The target is a YbaB/EbfC family nucleoid-associated protein from Nocardia: MRKRVSKVNEDEKQVRNDLLRVELDELLSSFDQQRERLEEVRSRLASTTVTVWSPDNLVRVDSNAAGIPFGVHFDPMAFKRSTPDKLARSTLEAVQTAARRAGEAAQHAIAPLQAMSAEVPDLPELIPGAPSVRELFASISGLPATEPPEALSEPIEEDDDQYYRNRSYLNPDR

The starting design is a 69-residue minibinder: SIEERALRIAEELDPEFGKIFSSVLDSAEDDDDDDDDDDEYDEFLAIRRALRALSVQHAIRVLLVEIVQ

This is the structural model for those sequences.
Amino acid sequence: MRKRVSKVNEDEKQVRNDLLRVELDELLSSFDQQRERLEEVRSRLASTTVTVWSPDNLVRVDSNAAGIPFGVHFDPMAFKRSTPDKLARSTLEAVQTAARRAGEAAQHAIAPLQAMSAEVPDLPELIPGAPSVRELFASISGLPATEPPEALSEPIEEDDDQYYRNRSYLNPDR
Amino acid sequence: SIEERALRIAEELDPEFGKIFSSVLDSAEDDDDDDDDDDEYDEFLAIRRALRALSVQHAIRVLLVEIVQ
Repeated sequence: MRKRVSKVNEDEKQVRNDLLRVELDELLSSFDQQRERLEEVRSRLASTTVTVWSPDNLVRVDSNAAGIPFGVHFDPMAFKRSTPDKLARSTLEAVQTAARRAGEAAQHAIAPLQAMSAEVPDLPELIPGAPSVRELFASISGLPATEPPEALSEPIEEDDDQYYRNRSYLNPDR
Repeated sequence: SIEERALRIAEELDPEFGKIFSSVLDSAEDDDDDDDDDDEYDEFLAIRRALRALSVQHAIRVLLVEIVQ
């Protein structure tokens, strides 16, 4: 009886070890697929652009996902309908709105990582002295505030509403 | 072995991750060969936890390049 109980414990440990080994083998084997999915997200983010018109519809700004403008375009009638000072303000407002929209795109792209990060131990728990992944996520989440562009139209703010023509879209490649 | 495959993956993600993962393996090898009770299971658990955490950190670093420039 005592020997039989000890044998049952060894069998239970072996089954447990075998199950975890199978899980590890599957995880390791799926790693190329995980890297392909990450590259797809990276590539989509790298090709994301934000297009914003100023509130007077005279200036369009195109920005990348980092919020860096790469195009500024004036309506053909801009110089007849506005002044240099007004166009400068319109341009600045469009640039700032595009930066906010870019932050929304960035937050959307990292949302799945936020879910995964909550399910894994932070690196310092595994490796003393390693940098904290959760602190890194908090830093990324502090990038430009996000707000659904059409949700409730603006209760808020003029800098969000500088773009108020409800042009709240990201690159249509989505 | 599982340990070797895991280390290779960590190194492919980032050379610094390879160093971190090697430290995890070294910590799991302390006195483990003499016990034999749950040592293999605990080692595999540590490997799984480290791989998942390193994968998340790698993904953050890859995407952060596109966000921060």

The site is long and mostly helical. The binder's third helix runs past target Arg16, along Leu20, Leu24 and Leu27, and on to a hydrophobic surface that includes Leu38, Leu45, Leu113 and Phe137. Its first helix covers target Leu28 and Phe31, while its second meets target Ile127.

All structures and binding changes here are computed from predicted interfaces, and none is measured. Each round makes substitutions in the parent sequence, meaning the best binder so far.

## Round 1

In the third helix, binder Phe44 lies against target Leu20, Arg21 and Leu24, and binder Ile60 against target Leu113 and Phe137. What do Phe44→Glu and Ile60→Val do together?

The calculation strongly disfavors them and finds no reliable binding arrangement. A likely cause is the charged carboxylate replacing an aromatic ring among leucines, though the substitutions are not tested separately. The parent sequence stays.

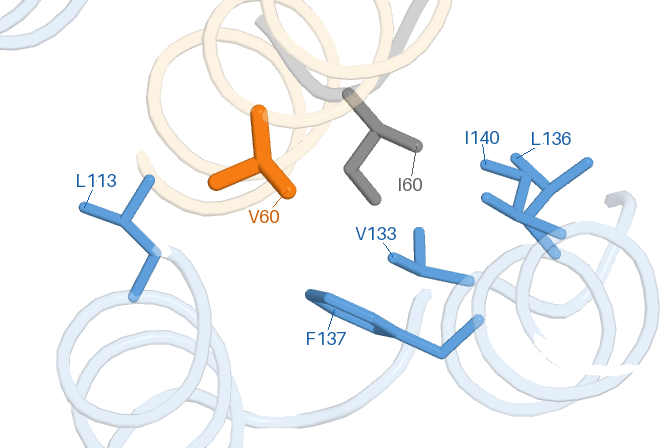
Ile60→Val near target Leu113 and Phe137, with the old side chain gray, the new one orange and target residues blue. Only one of the repeated predictions is pictured each time, with dashes for its possible hydrogen bonds; the discussion ignores those that don't recur across predictions.

## Round 2

Midway along that helix, binder Leu54 rests on target Leu123, while binder His58 grazes target Leu38. How do Leu54→Ile and His58→Tyr fare?

They come out far behind in the prediction and are dropped. With the placement uncertain, no contacts explain why. Isoleucine's branching near the backbone may suit the helix poorly, or tyrosine may be too bulky.

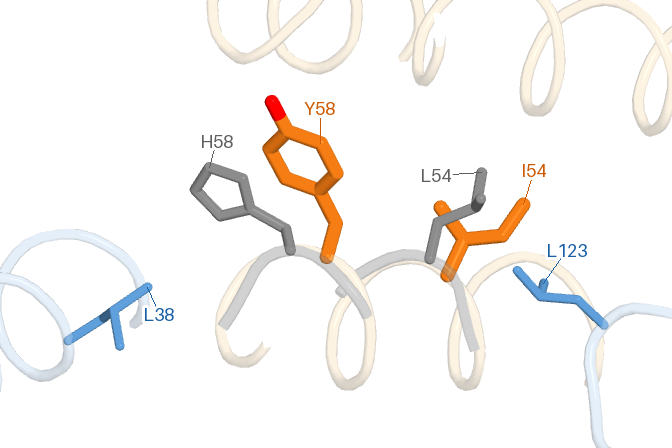
Leu54→Ile and His58→Tyr, overlaid on the parent's pose, with target Leu38 and Leu123.

## Round 3

Binder Tyr41 covers target Arg16, Asn17 and Leu20, and binder Arg52 just reaches target Val120. What follows from Tyr41→Trp with Arg52→Val?

A large predicted loss follows, with no dependable pose, and neither is kept. The larger indole might not fit tyrosine's space, and valine is a weaker helix former than arginine.

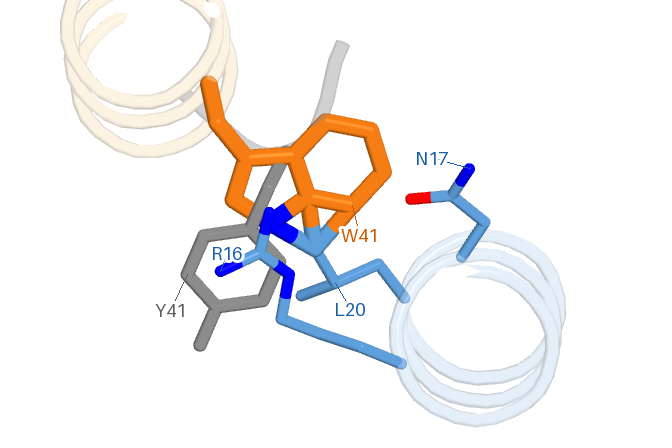
Tyr41→Trp beside target Arg16, Asn17 and Leu20.

## Round 4

Glu12, in the binder's first helix, forms a salt bridge with target Arg35. Ala50, in its third, brushes target Leu126. What is the effect of Glu12→Met and Ala50→Met?

The modelled interaction gets much weaker, so the parent sequence stands. The binder cannot be placed with confidence, perhaps because a charge pair is removed or because methionine crowds the space around position 50.

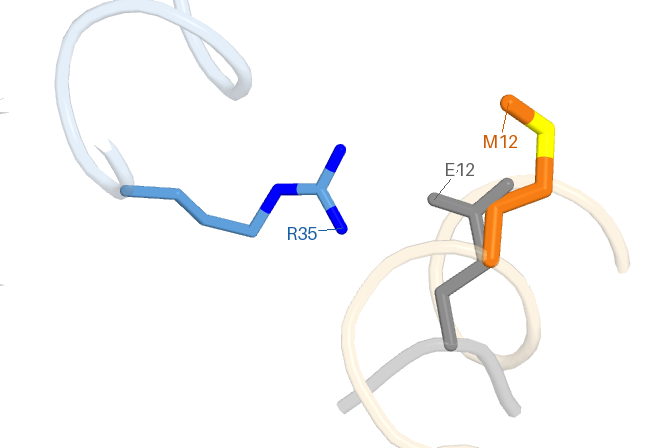
Glu12→Met, superimposed on the parent's pose, with target Arg35.

## Round 5

Binder Ala6 lightly touches target Leu28, binder Phe44 covers the target's Leu20 and Leu24 patch, and binder Gln57 meets target Leu123 and Val133. How does the design respond to Ala6→Leu, Phe44→Tyr and Gln57→Glu?

This set is heavily disfavored by the calculation and is discarded. No clear pose emerges. Extra bulk at position 6, a hydroxyl among leucines and a charge beside nonpolar side chains are all plausible costs.

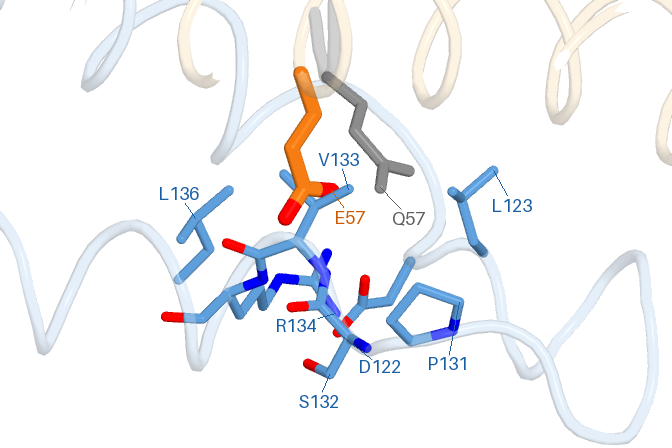
Gln57→Glu, laid over the parent's pose, near target Leu123, Val133 and Leu136.

## Round 6

Binder Tyr41 sits against target Arg16, Asn17 and Leu20, while the binder's terminal Gln69 skims target Ala66 and Ile68. Where do Tyr41→Leu and Gln69→Tyr leave the design?

It falls far behind in the prediction, without a settled position, and the parent sequence remains. Both leucine and tryptophan at position 41 accompany large predicted losses, suggesting that tyrosine suits this partly polar patch, although neither is tried alone.

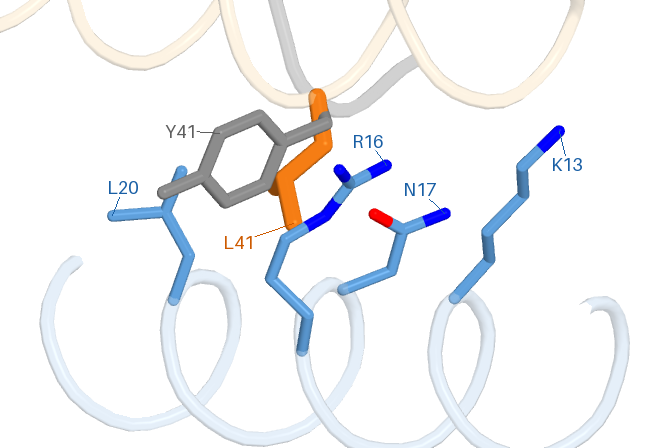
Tyr41→Leu, overlaid on the parent's pose, with target Arg16, Asn17 and Leu20.

## Round 7

Binder Asp38 pairs with target Arg16, binder Arg52 grazes target Val120, and binder Val56 nestles against target Met116, Ser117 and Val120. What comes of Asp38→Tyr, Arg52→Ala and Val56→Ile?

The predicted loss is large, and all three are set aside. There is no trustworthy pose to inspect, but crowding from the larger side chains at positions 38 and 56 is one possibility.

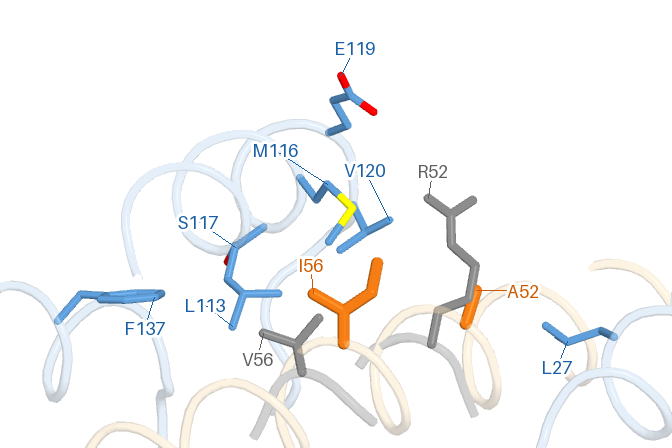
Val56→Ile and Arg52→Ala near target Met116, Ser117, Glu119 and Val120.

## Round 8

Binder Ile47 contacts target Leu24, and binder Leu63 sits among target Leu38, Val41, Arg42 and Ile110. How do Ile47→Phe and Leu63→Asn affect the interface?

They greatly weaken the modelled interaction, leave the pose uncertain and are not retained. Asparagine probably lacks hydrogen-bond partners in such oily surroundings, and the ring at position 47 may also fit badly.

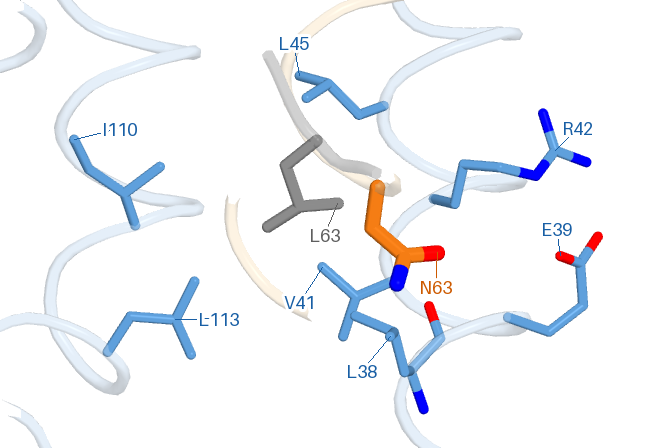
Leu63→Asn, superimposed on the parent's pose, among target Leu38, Val41, Arg42 and Ile110.

## Round 9

Binder Arg61 has no consistent target contact. Binder Glu66 forms a salt bridge with target Arg42 and leans on Leu45 and Ala46. What happens with Arg61→His and Glu66→Leu?

The calculation disfavors the pair by a wide margin and gives no convincing placement. Leucine cannot replace glutamate's attraction to arginine, which may explain the result, though histidine could also destabilize the helix. The parent sequence is unchanged.

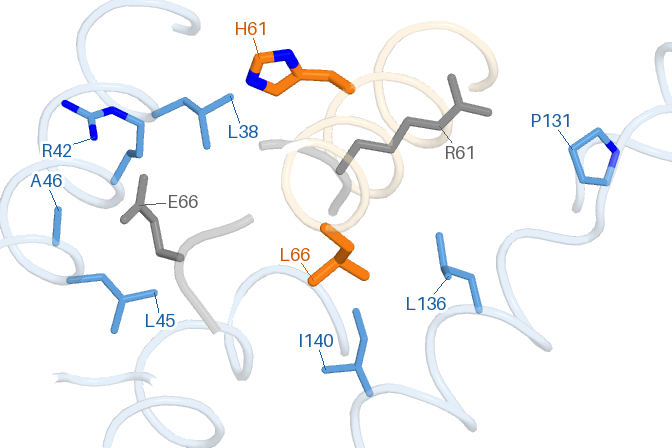
Glu66→Leu and Arg61→His, laid over the parent's pose, with target Arg42, Leu45 and Leu136.

## Round 10

Near the start of the third helix, binder Asp37 only brushes target Lys13. Farther along, binder Ile60 meets target Leu113 and Phe137. What do Asp37→Leu and Ile60→Val bring?

They bring a predicted gain, and both enter the parent sequence. Binder Leu37 lies against target Glu10 and Lys13, with backbone hydrogen bonds to Arg16 and Asn17, and binder Asp35 gains a salt bridge to target Lys13. Binder Val60 contacts target Leu136 and Phe137, while binder Val56 loses its packing against target Val120.

Leucine may exploit the hydrocarbon stems of the charged target residues while easing repulsion in a very acidic binder segment. Valine's presence here also points to Phe44→Glu as the main liability in round 1.

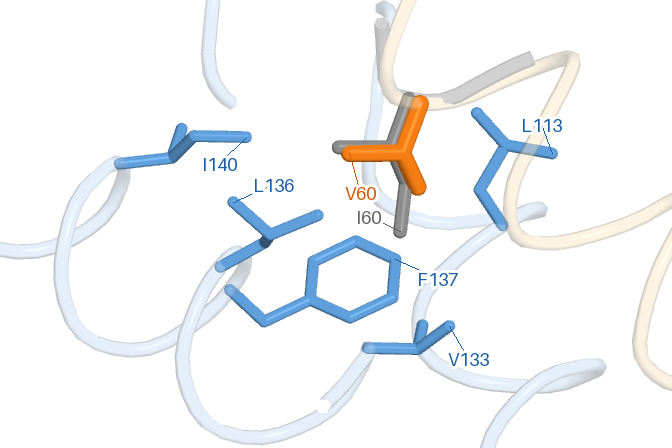
Ile60→Val with target Leu113, Leu136 and Phe137.

## Round 11

Binder Arg5 pairs with target Asp25 and lies along Leu28, while binder Ala59 fits against target Leu38 and Leu113. How do Arg5→Tyr and Ala59→Leu compare with the parent sequence?

They come out far behind in the prediction and are dropped. The binder shifts: its Tyr5 hardly reaches target Asp25, and its Leu59 meets target Phe31, Gln34 and Leu38. First-helix contacts rearrange, breaking the bridge from binder Glu12 to target Arg35. Leucine may wedge the binder aside just as losing arginine removes an anchor.

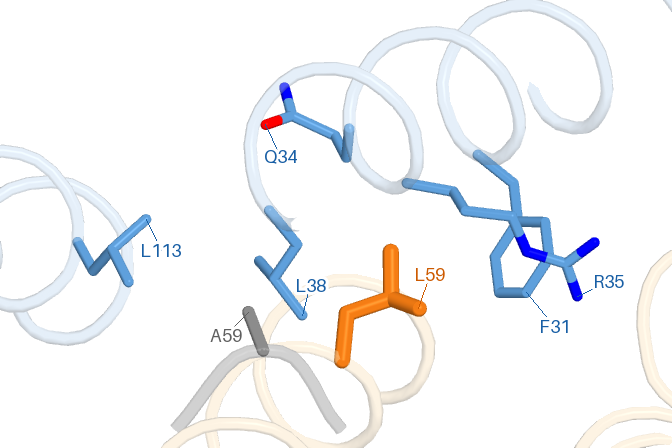
Ala59→Leu among target Phe31, Gln34, Leu38 and Leu113.

## Round 12

Binder Arg5 bridges to target Asp25, binder Phe44 covers target Leu20, Arg21 and Leu24, and binder Ser55 skims target Gln34. What results from Arg5→Glu, Phe44→Glu and Ser55→Met?

The modelled interaction becomes far weaker, with no reliable pose, and the parent sequence holds. The glutamates are the natural suspects, since one would face an aspartate and the other a leucine patch.

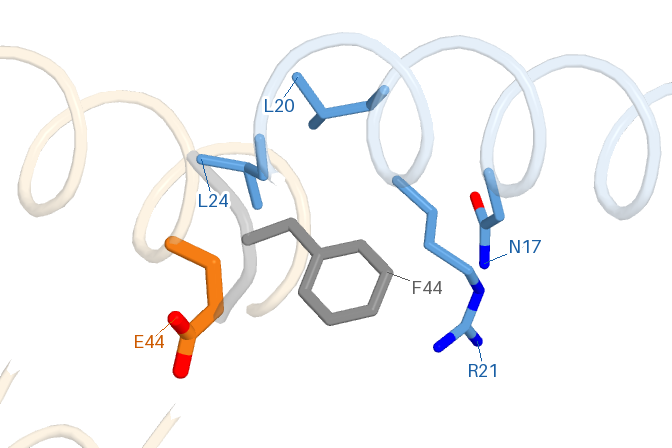
Phe44→Glu, overlaid on the parent's pose, with target Leu20, Arg21 and Leu24.

## Round 13

Binder Asp38 now forms salt bridges with target Lys13 and Arg16, and binder Ser55 grazes target Gln34. Val68, in the binder's tail, rests on target Leu143. How do Asp38→Gln, Ser55→Met and Val68→Lys fare?

The trio is favored by the calculation and carried forward. Binder Gln38 hydrogen-bonds to target Arg16, binder Met55 reaches target Leu27 and Gln34, and binder Lys68 only brushes target Ala66 and Ser139. Elsewhere, binder Ile2 and Val24 gain packing against target Leu28 and Leu126 respectively, while binder Leu37 loses its backbone bond to target Arg16.

Methionine plausibly fills space that serine leaves empty, offsetting the lost salt bridges, but the credit belongs to the set.

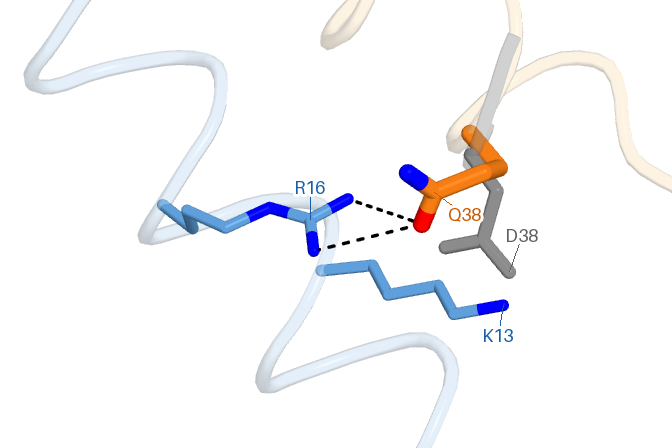
Asp38→Gln beside target Lys13 and Arg16.

## Round 14

Binder Phe44 still lies on target Leu20, Arg21 and Leu24, and binder His58 just reaches target Leu38. What do Phe44→Glu and His58→Tyr do in this background?

A large predicted loss leaves the parent sequence in place. As in every variant carrying Glu44, the pose is unresolved, which strengthens the inference that this patch needs a hydrophobic partner.

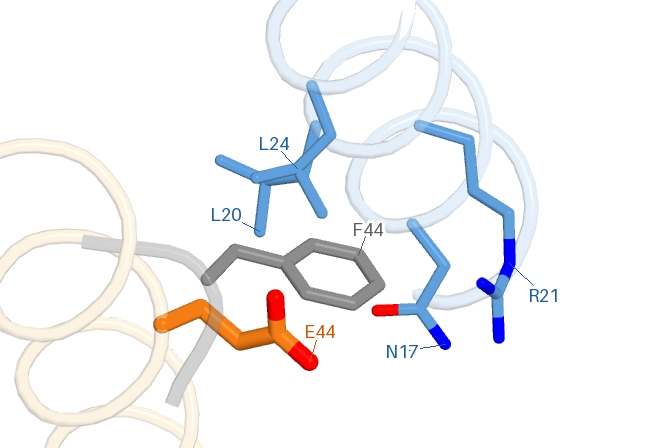
Phe44→Glu near target Asn17, Leu20, Arg21 and Leu24.

## Round 15

Binder His58 makes marginal contact with target Leu38, as does binder Gln69 with target Asn64, Ala66 and Ile68. Which way do His58→Tyr and Gln69→Asn move the prediction?

The variant comes out behind and is not kept. Binder Tyr58 now packs against target Leu38, and binder Asn69 against target Ile68, so the contacts do not explain the predicted loss. Closer contact alone is no assurance of improvement.

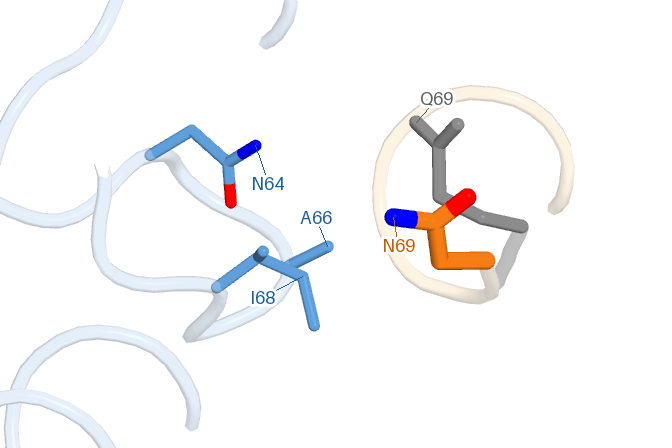
Gln69→Asn with target Asn64, Ala66 and Ile68.

## Round 16

Binder Glu40 hydrogen-bonds to target Asn17 and pairs with Arg21. Binder Glu66 pairs with target Arg42 while resting on Leu45 and Ala46. What is the effect of Glu40→Lys and Glu66→Asp?

The modelled interaction gets weaker, and both are discarded. Binder Lys40 scarcely touches target Asn17. Binder Asp66 keeps target Arg42 and Ala46 but loses Leu45, and the bridge from binder Arg52 to target Glu119 also disappears. Reversing a charge beside arginine and shortening a packed side chain could each contribute.

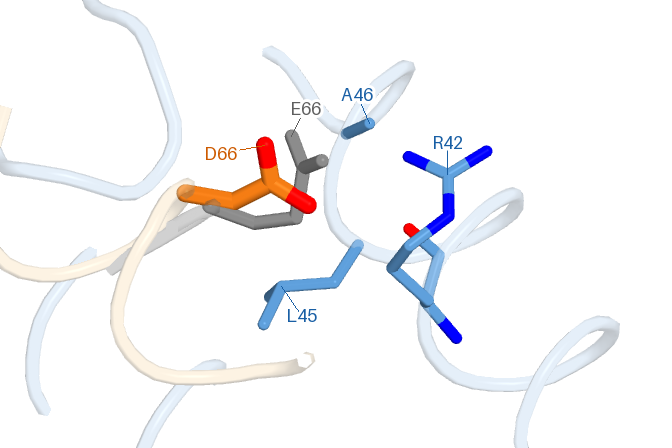
Glu66→Asp beside target Arg42, Leu45 and Ala46.

## Round 17

Binder Ala6 grazes target Leu28, while binder Arg48 stretches over target Leu20 and Leu24 and pairs with Glu23. What follows from Ala6→Ser and Arg48→Lys?

Predicted binding is essentially unchanged, so the parent sequence stays. Binder Ser6 remains peripheral, and binder Lys48 keeps the salt bridge and the contact with target Leu24. Some packing against target Leu20 and Leu126 is lost, while binder Met55 gains target Phe31. A long, positive side chain seems sufficient at position 48.

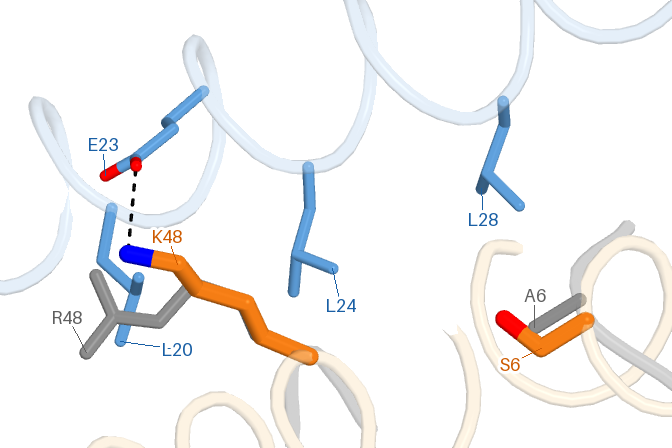
Arg48→Lys and Ala6→Ser with target Leu20, Glu23, Leu24 and Leu28.

## The resulting design

The best design is the one from round 13: SIEERALRIAEELDPEFGKIFSSVLDSAEDDDDDDDLQDEYDEFLAIRRALRALMVQHAVRVLLVEIKQ

It carries Asp37→Leu, Asp38→Gln, Ser55→Met, Ile60→Val and Val68→Lys. It comes out ahead of the starting design in the prediction, with a confidently modelled interface.

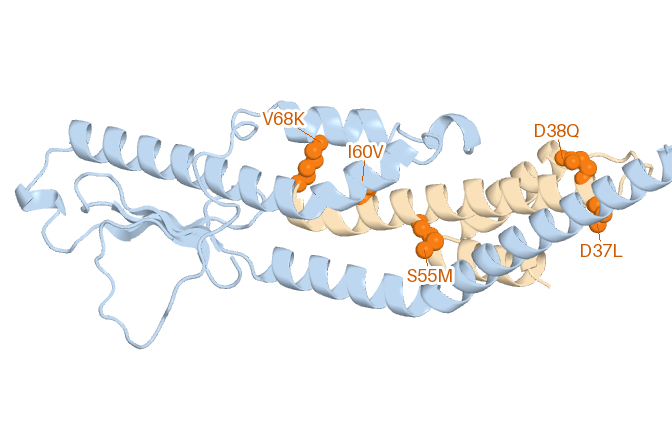
The final complex, with the target pale blue, the binder pale orange and side chains that differ from the start as orange spheres.

Because substitutions always come in groups, preferences at single positions are inferences. The predictions favor a long helix with a hydrophobic face: binder Tyr41 and Phe44 over target Leu20, binder Ile47 and Leu51 along target Leu24 to Leu28, and binder Leu63 and Ile67 around target Leu45. Favored designs keep a small alanine at position 59, and the predicted gains include leucine at 37, methionine at 55 and valine at 60.

Along the edges, the predictions favor complementary charges, pairing binder Arg5, Glu12, Glu40 and Glu66 with target Asp25, Arg35, Arg21 and Arg42 respectively. Either arginine or lysine at binder position 48 suits target Glu23, while neutral glutamine suffices at 38. The calculation disfavors variants that put charged or polar groups at binder positions 44 or 63, add bulk at 58 or 59, or remove or reverse those edge charges.